# Design review: a nanobody against an HTH deoR-type domain-containing protein

The target is a bacterial HTH deoR-type domain-containing protein.

Target sequence: MRGQLNPRQEKALLRMYQEGPEGFKGGMSAEKYIRIAETSRATATRDLQNLVELGALKRKGNLKTTRYYLPHERETADDQA

Starting nanobody, numbered sequentially along its chain: QVQLVESGGGLVQAGGSLRLSCTASGRTSSKMTFAWFRQAPGKEREFLATVYGNGGATYYMDSVKGRFTISRDKGKNTVYLQMDSLKPEDTAVYYCTASDPNYPDDVYWGQGTQVTVSS

Backbone model:
Amino acid sequence: MRGQLNPRQEKALLRMYQEGPEGFKGGMSAEKYIRIAETSRATATRDLQNLVELGALKRKGNLKTTRYYLPHERETADDQA
Amino acid sequence: QVQLVESGGGLVQAGGSLRLSCTASGRTSSKMTFAWFRQAPGKEREFLATVYGNGGATYYMDSVKGRFTISRDKGKNTVYLQMDSLKPEDTAVYYCTASDPNYPDDVYWGQGTQVTVSS
């Protein structure tokens, strides 16, 4: 059932969904993922890329501005918050 | 570019079952991730379950795990939510949503289907 997500990824997704209908305001940064999953930057980068490849997150921005969003999240949270 | 139409909602007694359908049309792809949300009167919209576009893995919130099953028609653009052991607190408008991770700005929602569970 959960064969393609590791415990770090599951924890981060749960935290995003628990935040509310729009997830984290402004998306999730790699730094926030590192804090939630208590892992290294190298592992966080690999985990996040895998989540994007699965379709579990979508990536926006580049390099240091990269943010990760739930796939069904809309921009209204950024504009209306 | 993509239209989503939910169907299958209605009135059902507690303990009963319903199967919701969501049909996508337009410029669809096999990589789209689908999800179901619901919104009960006076409450915020609530995520329920998703089926990921790559590999078809699923993820459920604890509130519905074991009672609801999300699935995708292998041939096409239809996603289902099988709802068993329904409770009055499941009463809500149920929404289907879809996105393609290759087009992160394109998020699609259906107009919703009403599910009412009477005691």

All structures here are predicted, and each reported effect rests on a computed assessment of the interface rather than a measurement.

## CDR2 and the target's Leu5 and Leu54

The first mutant carries Y52R. In the starting design, which is the running best at the outset, binder Tyr52 in CDR2 rests against target Leu5, Leu54, Gly55 and Ala56. With Y52R in place, predicted binding to the target is weaker than for the running best. No reliable binding arrangement emerges, but a charged group is probably a poor substitute for an aromatic ring on this nonpolar patch.

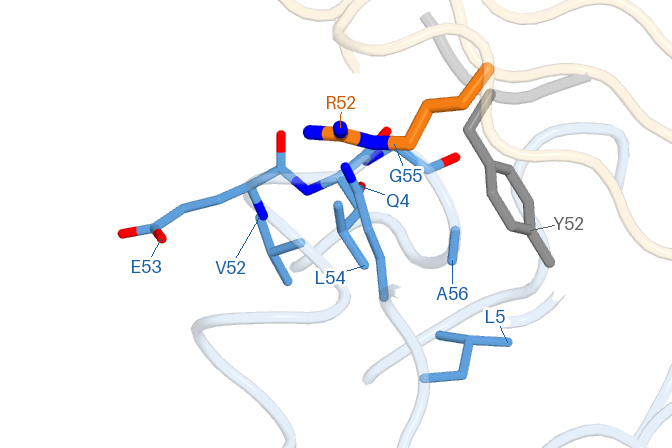
Y52R is overlaid on the earlier pose near target Leu5 and Leu54 to Ala56, with the old side chain gray, the new one orange and target residues blue. These views use one predicted model apiece and draw its polar contacts as dashes; the description keeps to bonds found in a majority of the models.

Y52K replaces the same tyrosine, taking its ring off the target's two leucines, Gly55 and Ala56. The Y52K variant shows reduced binding in the prediction. Its placement on the target is also uncertain. Like arginine, lysine would bring a flexible, charged side chain to a surface that seems to offer the charge no partner.

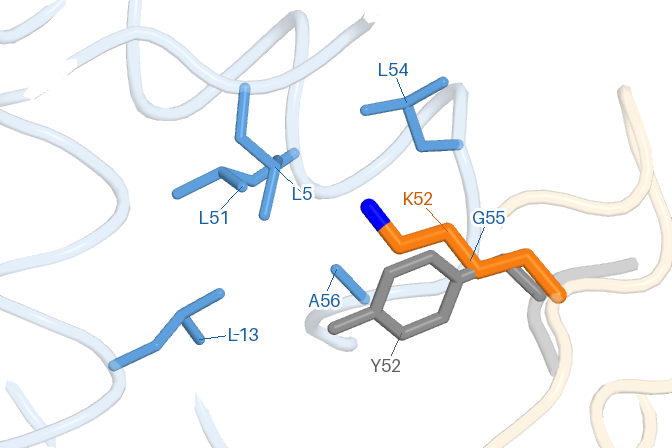
Y52K is superimposed on the earlier pose beside target Leu5, Leu13, Leu51 and Leu54.

## CDR1, CDR2 and CDR3 along target Glu53 to Lys58, Pro71 and His72

T33D+P104F alters two loops. Binder Thr33 in CDR1 hydrogen-bonds to the backbone of target Gly55, while Pro104 in CDR3 lies against target Lys58 and bonds to it through its own backbone. Once both replacements are in the sequence, affinity is expected to be lower. The complex is too uncertain to show new contacts. Aspartate may fail to replace the threonine's hydrogen bond, but either change could be responsible.

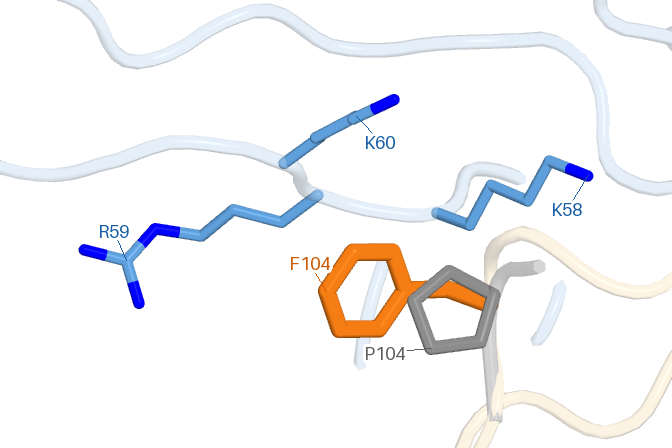
P104F is laid onto the earlier pose next to target Lys58, Arg59 and Lys60.

N54D changes a CDR2 asparagine that hydrogen-bonds to the backbone of target Glu53, touches target Leu54 and pairs with it backbone to backbone. With N54D in place, modelled binding is weaker than for the running best. There is no dependable pose to inspect. Aspartate keeps the shape but loses the amide donor, and its short side chain would hold a negative charge near the target's backbone, a plausible cost.

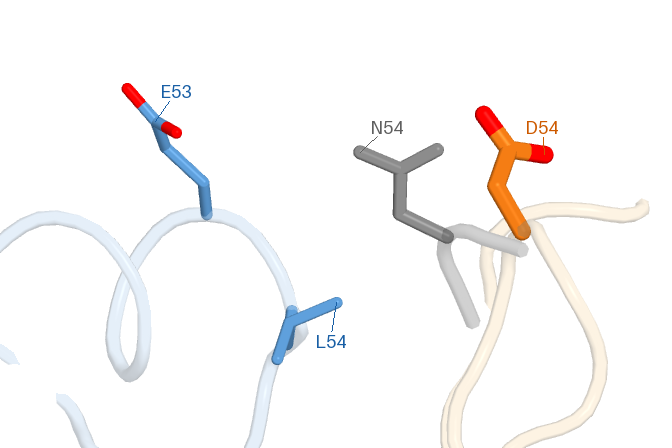
N54D is shown with target Glu53 and Leu54.

N54S+S99L+P104L replaces that asparagine, the proline beside target Lys58, and binder Ser99, a CDR3 residue that touches target Pro71 and hydrogen-bonds to its backbone. This variant shows reduced predicted binding. It finds no well-defined position on the target. Leucine cannot supply the hydroxyl of Ser99, and Ser54 may not reach as far as asparagine, though the three effects cannot be separated.

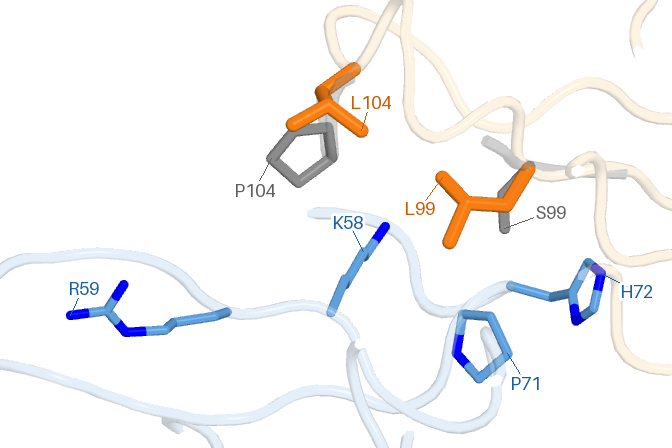
S99L and P104L are overlaid on the earlier pose with target Lys58, Arg59, Pro71 and His72.

T33L changes only the CDR1 threonine that bonds to the backbone of target Gly55. Once T33L is in the sequence, affinity is predicted to be lower. The new contacts are unresolved. Leucine is bulkier and has no hydroxyl, which suggests that this spot suits a small hydrogen-bond donor.

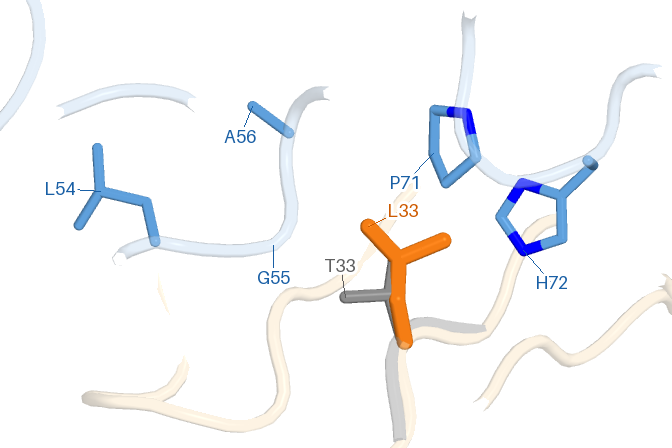
T33L is placed on the earlier pose near target Gly55, Ala56, Pro71 and His72.

P104R replaces the CDR3 proline that leans on target Lys58. With P104R in place, computed binding is weaker than for the running best. The model settles on no clear complex. Repulsion between the arginine and target Lys58 is one possible reason.

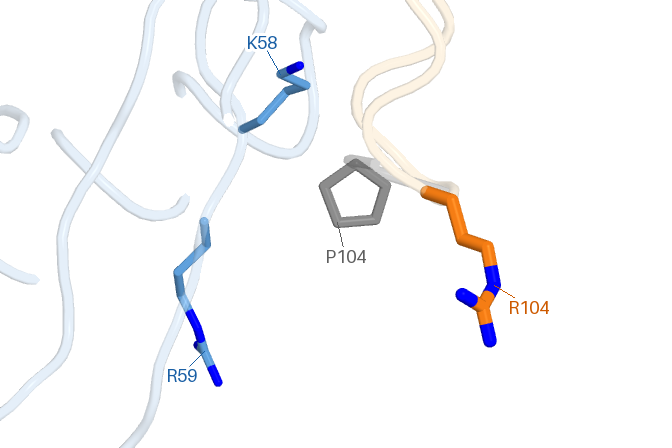
P104R appears beside target Lys58 and Arg59.

T33D+G53A+T97L spans all three loops. Binder Thr33 bonds to target Gly55, binder Gly53 only grazes target Leu54, and binder Thr97 sits against target His72. The variant shows reduced binding in the model, and its pose is unreliable. Every mutant that removes Thr33 fares worse, consistent with a useful hydrogen bond, although added bulk at 53 or 97 could also matter here.

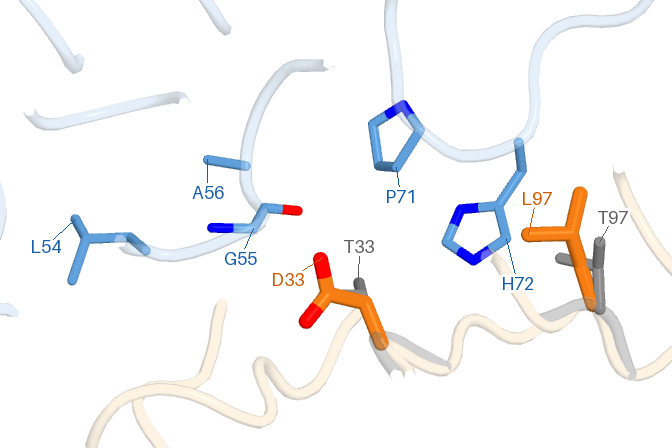
T33D and T97L are superimposed on the earlier pose near target Gly55, Pro71 and His72.

G55D+T97P replaces the binder's own Gly55, a CDR2 residue with no consistent target contact, and the threonine against target His72. Once the pair is in the sequence, expected affinity is lower. No trustworthy contacts can be read. Proline could disturb the strand leading into CDR3, and aspartate could alter the CDR2 turn.

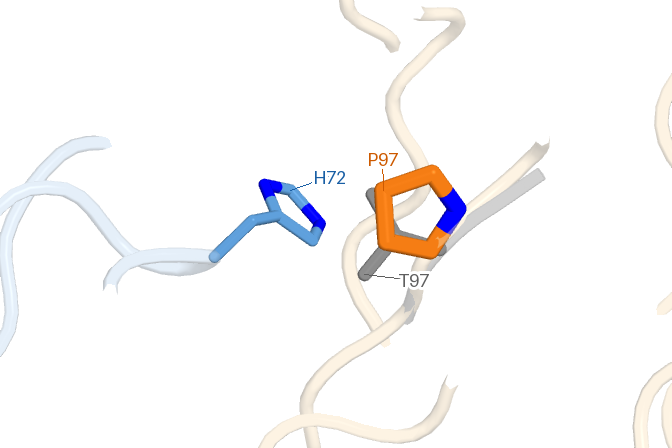
T97P is laid onto the earlier pose beside target His72.

P101V changes a CDR3 proline that touches target Gly55. With P101V in place, predicted binding is stronger than for the running best. Val101 keeps that contact and also reaches target Lys58 and Pro71. Its branched nonpolar side chain probably fills the space between them better, perhaps helped by a less constrained backbone. P101V is carried forward.

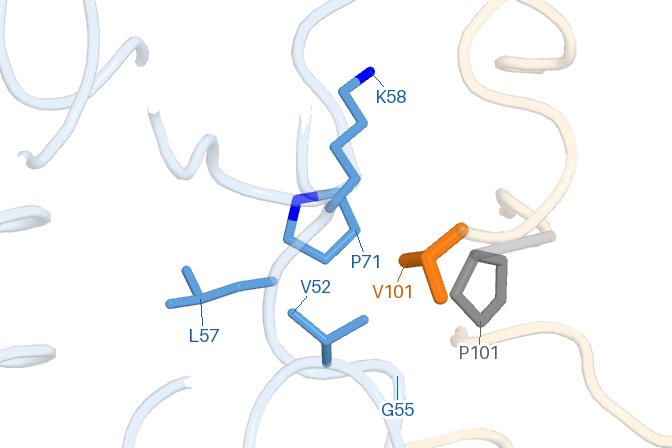
P101V is shown among target Gly55, Leu57, Lys58 and Pro71.

## The CDR2 hairpin and the base of CDR3

G55D now comes alone, on the Val101 background, at the binder glycine that makes no lasting contact with the target. The G55D variant shows greatly reduced predicted binding, with no credible pose. Direct contacts do not explain the loss. Glycine may allow a turn geometry that positions the neighboring CDR2 residues.

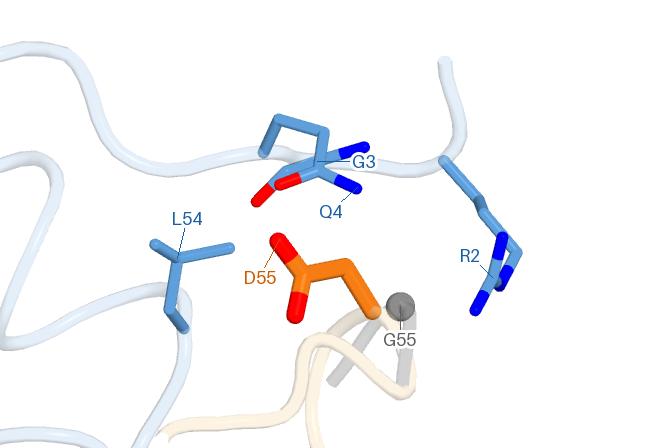
Binder G55D is overlaid on the earlier pose near target Arg2, Gly3, Gln4 and Leu54.

A57I+V107A changes two separate sites. Binder Ala57 in CDR2 just brushes target Gly3 and Gln4, while Val107 in CDR3 contacts target His72 and Arg74 and makes a backbone hydrogen bond to the latter. Once both are in the sequence, modelled affinity is higher.

Ile57 settles against target Gly3, Gln4 and Leu54, and Ala107 retains only His72. Elsewhere, binder Ser99 gains a hydrogen bond to target Lys58, and framework Trp109 meets target His72. Isoleucine plausibly covers surface that alanine cannot reach, while a smaller residue at 107 may let its neighbors approach. Neither is tested alone, and both are carried forward.

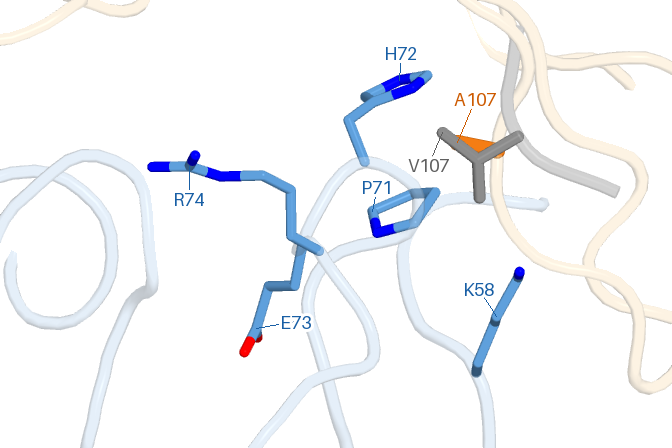
V107A is shown with target Lys58 and Pro71 to Arg74.

Y52F removes the hydroxyl from binder Tyr52, which at this stage touches target Leu5, Gly55 and Ala56. With Y52F in place, computed binding is stronger than for the running best. Phe52 holds those contacts and adds target Leu54, although framework Met61 loses touch with target Tyr17. Together with the arginine and lysine results, this suggests that the patch prefers a ring with no polar tip. Y52F joins the running best.

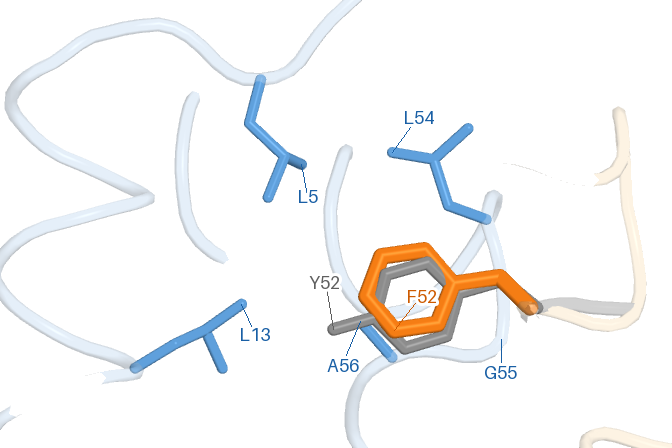
Y52F is shown among target Leu5, Leu13, Leu54, Gly55 and Ala56.

## CDR3 between target Lys58 and the Pro71 to Glu75 loop

A98G+S99E+V101E lies wholly within CDR3. Binder Ala98 has no regular target contact, Ser99 hydrogen-bonds to target Lys58 and the backbone of Pro71, and Val101 now nestles among target Gly55, Leu57, Lys58 and Pro71. The variant shows sharply reduced binding in the prediction.

Gly98 still makes no stable contact, Glu99 touches Lys58 and Pro71 without either hydrogen bond, and Glu101 no longer engages the target. Binder Phe52 also loses target Gly55, while Trp109 gains target Arg74. The lost bonds and packing are the likely cause, though no single replacement is isolated. A nearby lysine does not guarantee that glutamates will help.

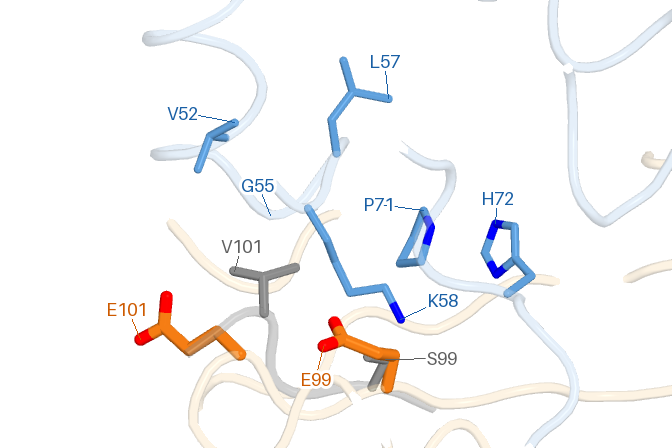
V101E and S99E are shown near target Gly55, Leu57, Lys58 and Pro71.

N54E+P104W+A107Q replaces the binder asparagine bonded to target Glu53 and Leu54, the proline whose backbone bonds to target Lys58, and the alanine against target His72. Once all three are in the sequence, predicted affinity is essentially unchanged, so none is kept.

Glu54 touches Glu53 and keeps its backbone pairing with Leu54, but the hydrogen bond to Glu53 disappears, as does a backbone bond from binder Gly53 to Leu54. Trp104 retains the bond to Lys58, spreads over target Lys58, Lys60, Tyr69 and Glu75, and hydrogen-bonds to Glu75. Gln107 bonds to Lys58 and touches target His72 and Arg74. Gains in CDR3 may offset losses in CDR2, or the added contacts may simply be worth little.

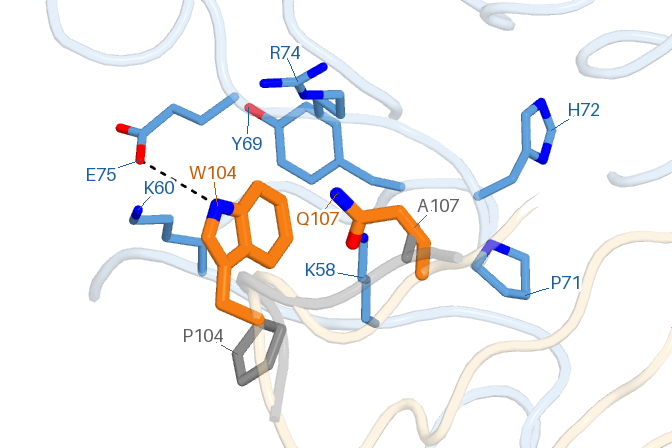
P104W and A107Q appear with target Lys58, Lys60, Tyr69, His72, Arg74 and Glu75.

Y103S+P104S+A107G shrinks three CDR3 residues. Binder Tyr103 makes only glancing contact with target Lys58, Pro104 bonds to that lysine through its backbone, and Ala107 rests on target His72. With these replacements in place, modelled binding is stronger than for the running best.

The backbones of binder Ser103 and Asp100 now hydrogen-bond to Lys58, which Ser104 hardly reaches. Gly107 pairs backbone to backbone with target Glu73, and binder Asp106 meets target Glu75. Against this, Phe52 loses target Gly55, Val101 loses Lys58, and framework Arg45 comes near the like-charged target Arg74. Smaller, more flexible residues probably let the loop present its backbone to the target, but the credit belongs to the set. All three are kept.

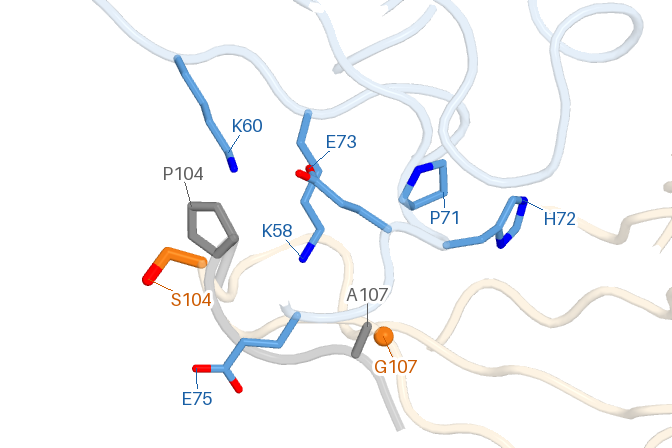
A107G and P104S are shown with target Lys58, His72, Glu73 and Glu75.

## The whole interface

The best design overall carries Y52F+A57I+P101V+Y103S+P104S+V107G, and its predicted binding is far stronger than that of the start, with a confidently modelled interface.

Final sequence: QVQLVESGGGLVQAGGSLRLSCTASGRTSSKMTFAWFRQAPGKEREFLATVFGNGGITYYMDSVKGRFTISRDKGKNTVYLQMDSLKPEDTAVYYCTASDVNSSDDGYWGQGTQVTVSS

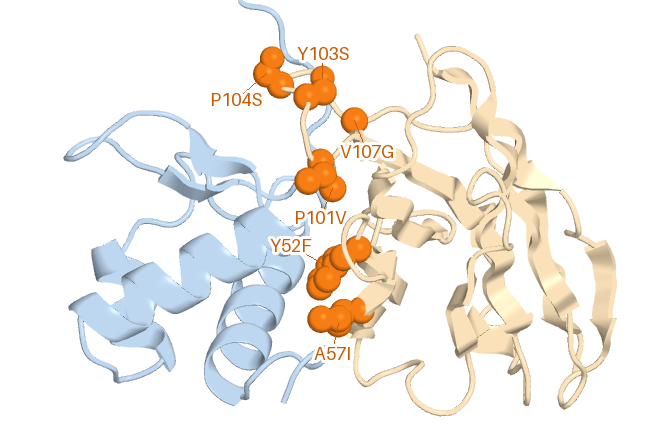
The final complex has the target in pale blue and the binder in pale orange, with side chains that differ from the start as orange spheres.

The predictions favor nonpolar cover for target Leu5 and Leu54, with phenylalanine at binder position 52 and, on less direct evidence, isoleucine at 57. They favor valine over proline at 101, beside target Gly55. Small neutral donors at Thr33, Asn54 and Ser99 appear to suit the target's backbone, and the binder's Gly55 is best left alone.

In CDR3, the predictions favor small residues at 103, 104 and 107 as a group, in a loop that offers backbone hydrogen bonds to target Lys58 and Glu73. Binder Phe37, Phe47 and Tyr59 surround target Tyr17, while Thr97 and Trp109 lie against target His72, though none of these is varied alone.

The predictions disfavor positive charge at binder position 52, arginine at 104, aspartate at 54 or 55, and leucine at 33. Glutamates at 99 and 101 also look unfavorable, on the evidence of one combined mutant.